The target is a deazaflavin-dependent oxidoreductase of the nitroreductase family, from Actinomycetes. The site combines two strands and their connecting loop with a neighbouring helix end and the turn that follows it.

Target sequence: MQVARAIATVNKYVTNRVQGLWAWLIPPWAVVHHTGRTSGRAFRTPIVGFRTPQGFAIPMLYGPESQWVKNLVAAGGGEIQRGGKRYEFTGPRVISSSDITAKGIAGVYTRSAATALVGTIGRAV

Starting antibody Fv: VH: QVQLVQSGAEVKKPGASVKVSCKASGYIFKLSAMNWMRQAPGQGLEWMGWIQTFAGNPKYADKFQGRVTFTLDTSISTAYMELSRLRSDDTAVYYCARQKSVLSYEMYWGQGTLVTVSS VL: DVVMTQSPLSLPVTLGQPASISCRSSQSLEDPDNDGYLHWYLQKPGQSPQLLIYKVSNRASGVPDRFSGSGSGTDFTLKISRVEAEDVGVYYCMQFFEVPRTFGQGTKLEIK

Here is the predicted structure of the unmutated complex.
Amino acid sequence: MQVARAIATVNKYVTNRVQGLWAWLIPPWAVVHHTGRTSGRAFRTPIVGFRTPQGFAIPMLYGPESQWVKNLVAAGGGEIQRGGKRYEFTGPRVISSSDITAKGIAGVYTRSAATALVGTIGRAV
Amino acid sequence: QVQLVQSGAEVKKPGASVKVSCKASGYIFKLSAMNWMRQAPGQGLEWMGWIQTFAGNPKYADKFQGRVTFTLDTSISTAYMELSRLRSDDTAVYYCARQKSVLSYEMYWGQGTLVTVSS
Amino acid sequence: DVVMTQSPLSLPVTLGQPASISCRSSQSLEDPDNDGYLHWYLQKPGQSPQLLIYKVSNRASGVPDRFSGSGSGTDFTLKISRVEAEDVGVYYCMQFFEVPRTFGQGTKLEIK
Repeated sequence: MQVARAIATVNKYVTNRVQGLWAWLIPPWAVVHHTGRTSGRAFRTPIVGFRTPQGFAIPMLYGPESQWVKNLVAAGGGEIQRGGKRYEFTGPRVISSSDITAKGIAGVYTRSAATALVGTIGRAV
Repeated sequence: QVQLVQSGAEVKKPGASVKVSCKASGYIFKLSAMNWMRQAPGQGLEWMGWIQTFAGNPKYADKFQGRVTFTLDTSISTAYMELSRLRSDDTAVYYCARQKSVLSYEMYWGQGTLVTVSS
Repeated sequence: DVVMTQSPLSLPVTLGQPASISCRSSQSLEDPDNDGYLHWYLQKPGQSPQLLIYKVSNRASGVPDRFSGSGSGTDFTLKISRVEAEDVGVYYCMQFFEVPRTFGQGTKLEIK
């Protein structure tokens, strides 16, 4: 419990400090690209994400009402920029973190949030 | 590889409605927003709106709000644009155009559908 | 709404000579990360518009290297280094920064 909270706290701090620079070069750090559902503008949001049996999982560390989640769900996807490449991200859905199979660091991040956005990560574009 | 095939030309009287179809192939239909444009004879291009194909969530340009409806039939990878209460100044070529991906600003266009509104 | 203004609206050119088309937007088309959301299309006679250049300067697949795009902020340019007969048509800039998506008025390129 306390170790998981400490790791989640450090991750939030690091994510806020590195947003948009090079987060997409080093997994599990990534950038999700999404389209504003009202404005039609392109946005970028730093996230952590993990491949799991349920799909590519993005723990919703800032809660379920985040605009980037709503944008991805409305559009049916976006792009994940990760490990130096860009990938299509499709079929996003919000699920309980308890329904995600994740071990080690992925498990720590996933259990640090009540929900995660899960979808399919395709081939690099 | 990407192909957008639109329905054929139509002639309508003022006050009628028209429904233009746009069948997509060569990409996953649910991943792309479908845009609708029109071009009156001798005029420039005008954006009518878009529909995000996954959620079926349309957005209409203000000029067409209340007269246009975008719909989808995902089982046959087809988008539809219906324009009601037609006027003579609605005579135009109507285009569908798909985004390469959800975030792409690249637009590939269908062949166009001439709609003529005359009494 | 973002207003797009093209010049010239009519562009007669001698075969083999360069051509240049300007497009200006009423607001910046760059996001904070300096991506430009401006595309160029060519509509050849009797055809639908075809993508030439995306995101200011990137040639679409199959577009000859005699076509180039440049610009930033609110000021954008399409250049053709040597005009060929197949280049005849109407050129449009289009902003994809926000909805409504908007186009320039078009530049009709003709061979003298």

Numbering is sequential along each chain, not by an antibody scheme; binder residues are marked VH or VL. Every structure and binding outcome here is computed rather than measured. Each design is compared with its parent, the best design so far.

## Design 1: VL Asp35 and Glu98

This design puts tyrosine in place of VL Asp35 and valine in place of VL Glu98, which form salt bridges with target Arg44 and Arg41, respectively. The modelled interface deteriorates sharply. No reliable pose emerges; lost charge pairing or awkward new shapes may contribute, but neither edit is isolated.

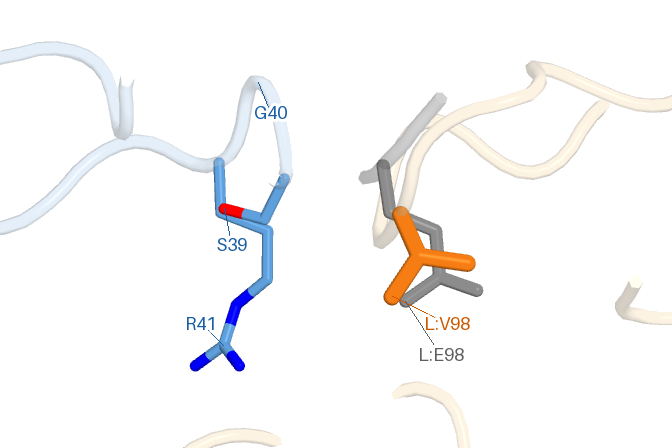
Valine (orange) in place of VL Glu98 (gray), beside target Ser39, Gly40 and Arg41 (blue). These views use one predicted model apiece and draw its polar contacts as dashes; the description keeps to bonds found in a majority of the models.

## Design 2: VH Val102

Proline goes in place of VH Val102, which rests against target Gly77 and Gly78. Binding is far less likely, by the model. The pose becomes uncertain, perhaps because proline constrains the CDR-H3 backbone.

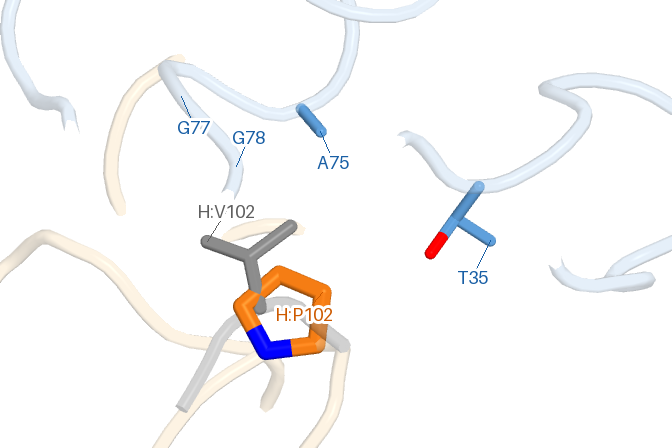
Proline in place of VH Val102, overlaid on the parent's pose near target Gly77 and Gly78.

## Design 3: VL Val99

VL Val99 touches target Ser39, and their backbones share a hydrogen bond. With isoleucine in its place, the modelled interface deteriorates. The new contacts are unresolved, but the extra carbon may crowd that backbone pairing.

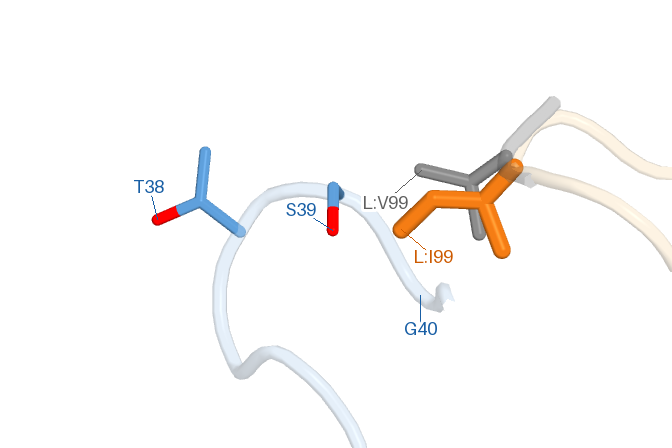
Isoleucine in place of VL Val99, overlaid on the parent's pose near target Thr38, Ser39 and Gly40.

## Design 4: VH Ala55

The edit is aspartate in place of VH Ala55, which contacts target Ala74. By the model, this design is much less likely to bind. It docks unconvincingly, possibly because negative charge suits the helix end's backbone oxygens poorly.

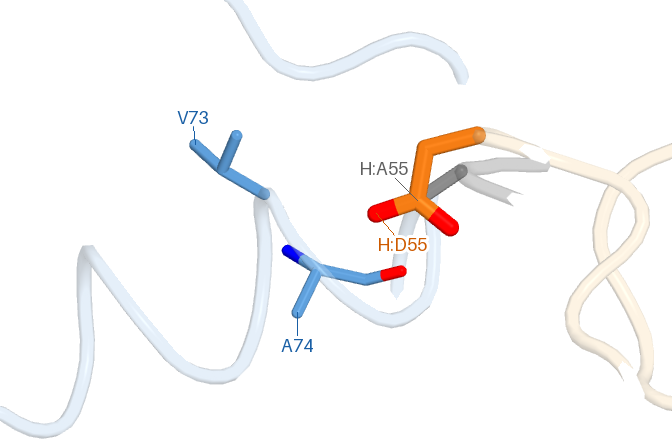
Aspartate in place of VH Ala55, overlaid on the parent's pose near target Val73 and Ala74.

## Design 5: VL Tyr37

Phenylalanine stands in place of VL Tyr37, which lies against target Ala42. The modelled interface deteriorates. Only a hydroxyl is removed, suggesting a polar role for it, though no dependable pose shows one.

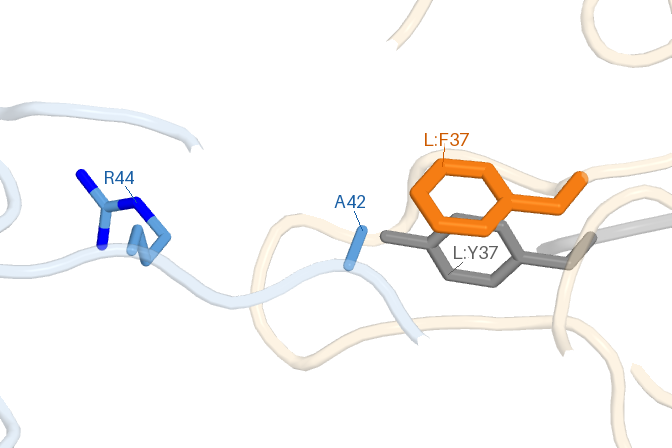
Phenylalanine in place of VL Tyr37, with target Ala42 and Arg44.

## Design 6: VH Gln52

Tyrosine goes in place of VH Gln52, a CDR-H2 residue touching target Ala75. The modelled interface improves, and this design becomes the parent.

The tyrosine covers both target Ala74 and Ala75, whose small nonpolar side chains plausibly suit a flat ring. Elsewhere, VH Lys59 gains a hydrogen bond to the target Thr38 backbone, and VH Tyr105 one to target Thr35, while VH Trp50, Ala55 and Val102 give up some packing.

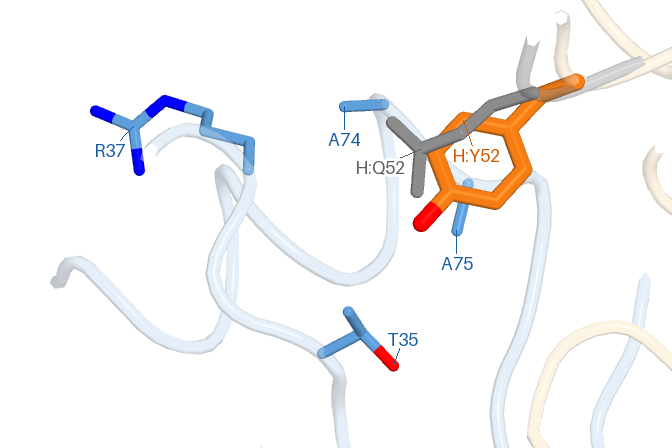
Tyrosine in place of VH Gln52, with target Thr35, Arg37, Ala74 and Ala75.

## Design 7: VH Leu103

VH Leu103 nestles among target His33, His34, Thr35, Gly78 and Glu79. Phenylalanine in its place makes binding far less likely, by the model. No trustworthy pose remains; the rigid ring may not fit where both parts of the site meet.

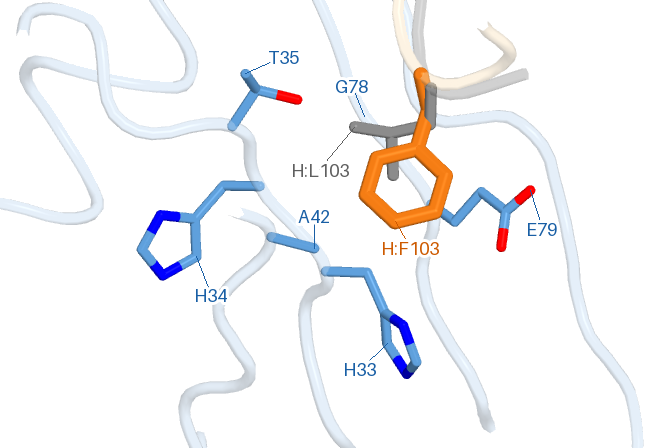
Phenylalanine in place of VH Leu103, with target His33, His34, Thr35, Gly78 and Glu79.

## Design 8: VH Leu103 again

Now lysine goes in place of VH Leu103, among the same target residues. The modelled interface deteriorates severely. Its geometry is unclear, but burying a charge is probably costly, even near target Glu79.

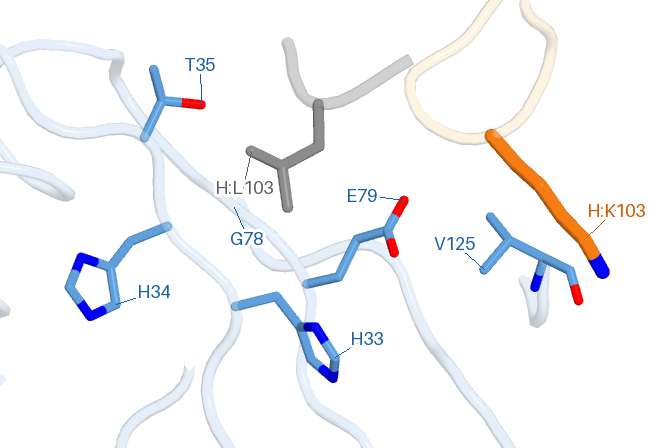
Lysine in place of VH Leu103, overlaid on the parent's pose near target His33, Thr35 and Glu79.

## Design 9: VL Phe96

The edit is glycine in place of VL Phe96, which only grazes target Gly40. The modelled interface is about as good, and the parent stays. Glycine makes no lasting contact, VL Asp31 gains a salt bridge to target Arg44, and VH Tyr105 loses its hydrogen bond. The ring appears dispensable.

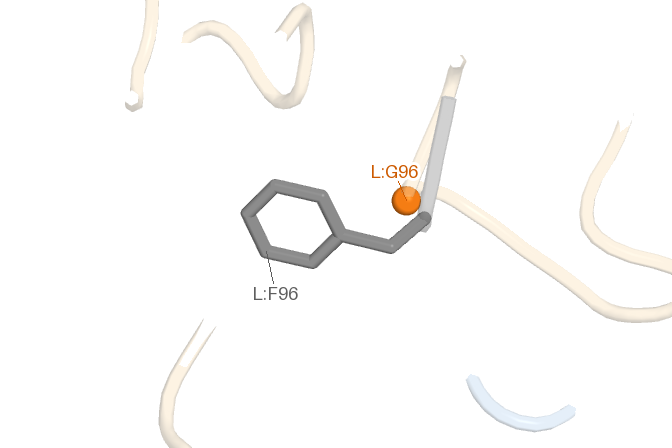
Glycine in place of VL Phe96, with no target residue near enough to draw.

## Design 10: VH Trp50 and VL Glu98

Leucine goes in place of VH Trp50, which brushes target Thr35 and Gly40, and tyrosine in place of VL Glu98, the salt-bridge partner of target Arg41. The model makes binding much less likely. Without a credible pose or separate edits, the cause stays open.

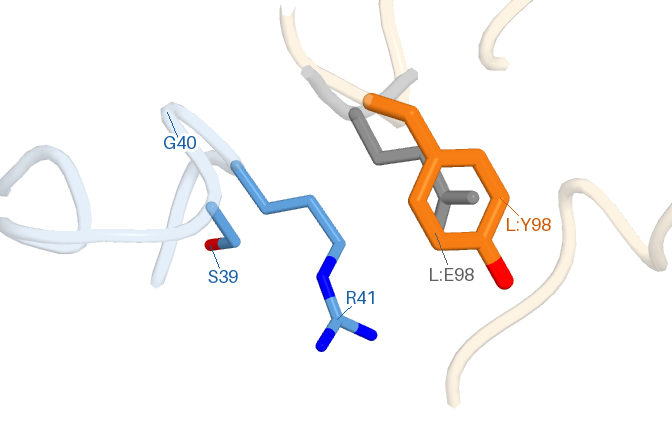
Tyrosine in place of VL Glu98, with target Ser39, Gly40 and Arg41.

## Design 11: VL Asn34

This design has glutamine in place of VL Asn34, which lacks any consistent target contact. The modelled interface deteriorates greatly, leaving no settled pose. Contacts do not explain this; asparagine might help shape CDR-L1.

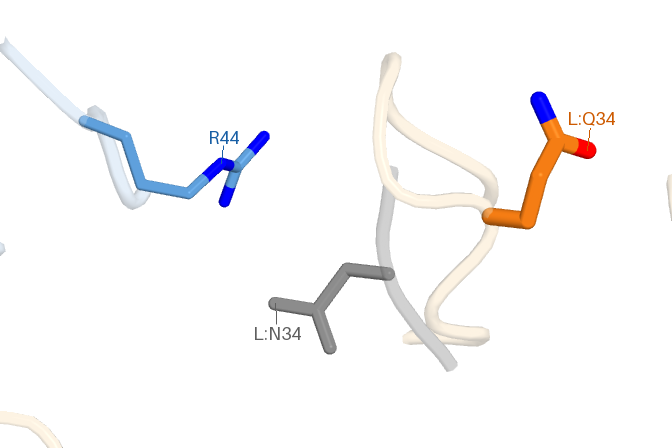
Glutamine in place of VL Asn34, with target Arg44.

## Design 12: VH Tyr105 and VL Glu98

Glutamine goes in place of both VH Tyr105, hydrogen-bonded to target Thr35, and VL Glu98, paired with target Arg41. Binding is about equally likely, by the model, so neither edit is kept.

The pose shifts: VH Gln105 hydrogen-bonds to the target Gly40 backbone, and VL Gln98 skims target Ser39. New packing by VH Leu31 on target Gly77 and Gly78 may help offset the lost salt bridge and other contacts.

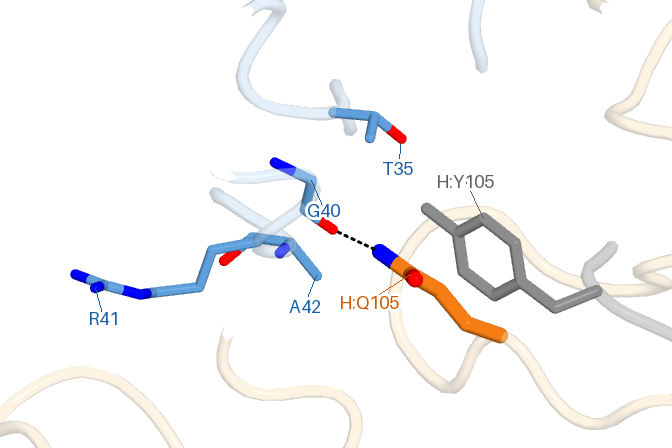
Glutamine in place of VH Tyr105, with target Thr35, Gly40, Arg41 and Ala42.

## Design 13: VH Tyr52

Isoleucine stands in place of VH Tyr52, which spans target Ala74 and Ala75. A large deterioration of the modelled interface follows. The placement is uncertain, but a side chain branching near its backbone may fit worse than the longer glutamine or tyrosine.

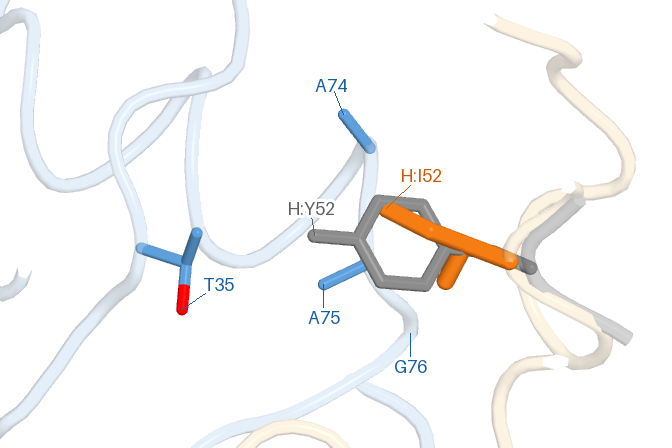
Isoleucine in place of VH Tyr52, overlaid on the parent's pose near target Ala74 and Ala75.

## Design 14: VH Phe54

VH Phe54 leans on target Gly76 and Gly91. With isoleucine in its place, the modelled interface improves greatly, and the edit is carried forward.

Isoleucine itself holds no stable target contact. VH Leu31 now meets target Gly77 and Gly78, VH Val102 leaves target Gly77, and VH Lys30 approaches the like-charged target Arg123. Removing the ring may let CDR-H1 settle closer, despite that repulsion.

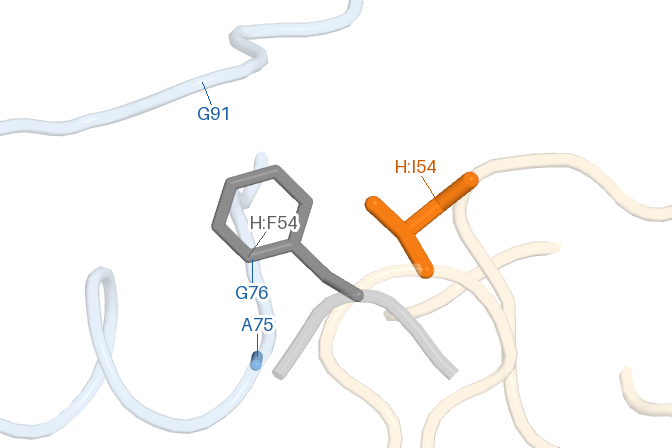
Isoleucine in place of VH Phe54, with target Ala75, Gly76 and Gly91.

## Design 15: VL Arg101

The edit is tyrosine in place of VL Arg101, which hydrogen-bonds to the target Gly40 backbone. This design is far less likely to bind, by the model. No clear pose forms; tyrosine probably cannot reproduce arginine's flexible reach to that backbone.

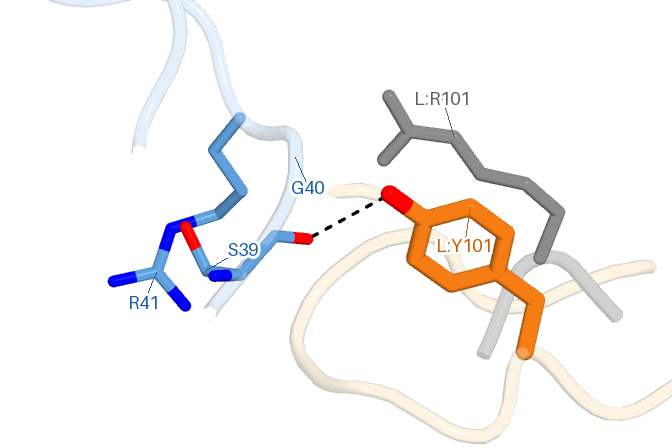
Tyrosine in place of VL Arg101, with target Ser39, Gly40 and Arg41.

## Design 16: VH Ala55 and VL Asp35

Threonine goes in place of VH Ala55, now touching target Ala75, and proline in place of VL Asp35, salt-bridged to target Arg44. The modelled interface improves, and both edits stay.

Threonine hydrogen-bonds to the target Ala74 backbone, while proline makes no persistent contact. VH Trp50 and VL Arg101 gain packing against target Gly40; VH Leu31 loses contact with target Thr90, and VH Ser101 its hydrogen bond to target Glu79. A neutral donor may suit the helix end, though neither edit can be credited alone.

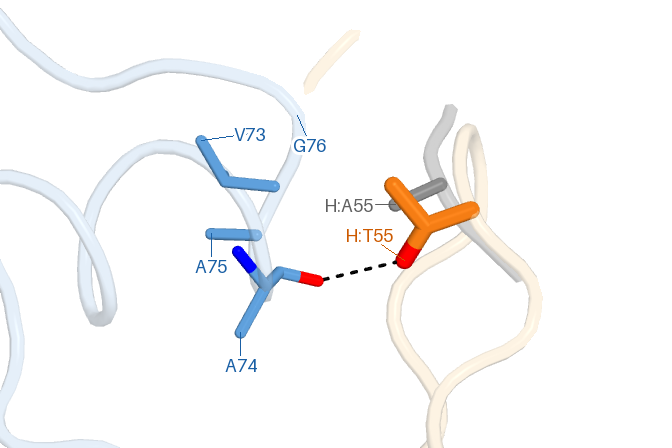
Threonine in place of VH Ala55, with target Val73, Ala74, Ala75 and Gly76.

## What the predictions favor

Design 16 is the best overall and, by the model, far more likely to bind than the start. It carries VH Tyr52, Ile54 and Thr55, and VL Pro35.

Final sequence: VH: QVQLVQSGAEVKKPGASVKVSCKASGYIFKLSAMNWMRQAPGQGLEWMGWIYTITGNPKYADKFQGRVTFTLDTSISTAYMELSRLRSDDTAVYYCARQKSVLSYEMYWGQGTLVTVSS VL: DVVMTQSPLSLPVTLGQPASISCRSSQSLEDPDNPGYLHWYLQKPGQSPQLLIYKVSNRASGVPDRFSGSGSGTDFTLKISRVEAEDVGVYYCMQFFEVPRTFGQGTKLEIK

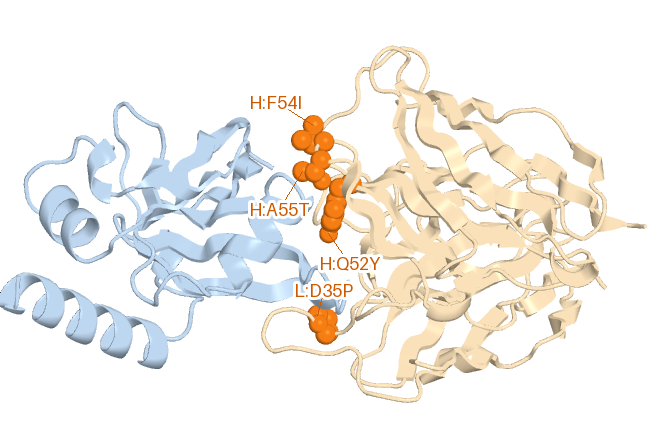
The final complex, with the target pale blue, the binder pale orange and side chains differing from the start as orange spheres.

At the target's helix end and turn, the predictions favor tyrosine at VH 52, isoleucine over phenylalanine at VH 54, and possibly a small neutral hydrogen-bond donor at VH 55. VH Leu31 covers the turn, and leucine at VH 103 bridges both parts of the site.

Along the strands and loop, they favor hydrogen bonds to the target backbone from VH Lys59, VL Val99 and VL Arg101, with tyrosine at VL 37. VL Asp33 and Glu98 pair with the target's arginines, although not every salt bridge appears essential.

They disfavor phenylalanine or lysine at VH 103, proline at VH 102, aspartate at VH 55, isoleucine at VH 52, tyrosine at VL 101, and even slight lengthening of VL Asn34 or Val99.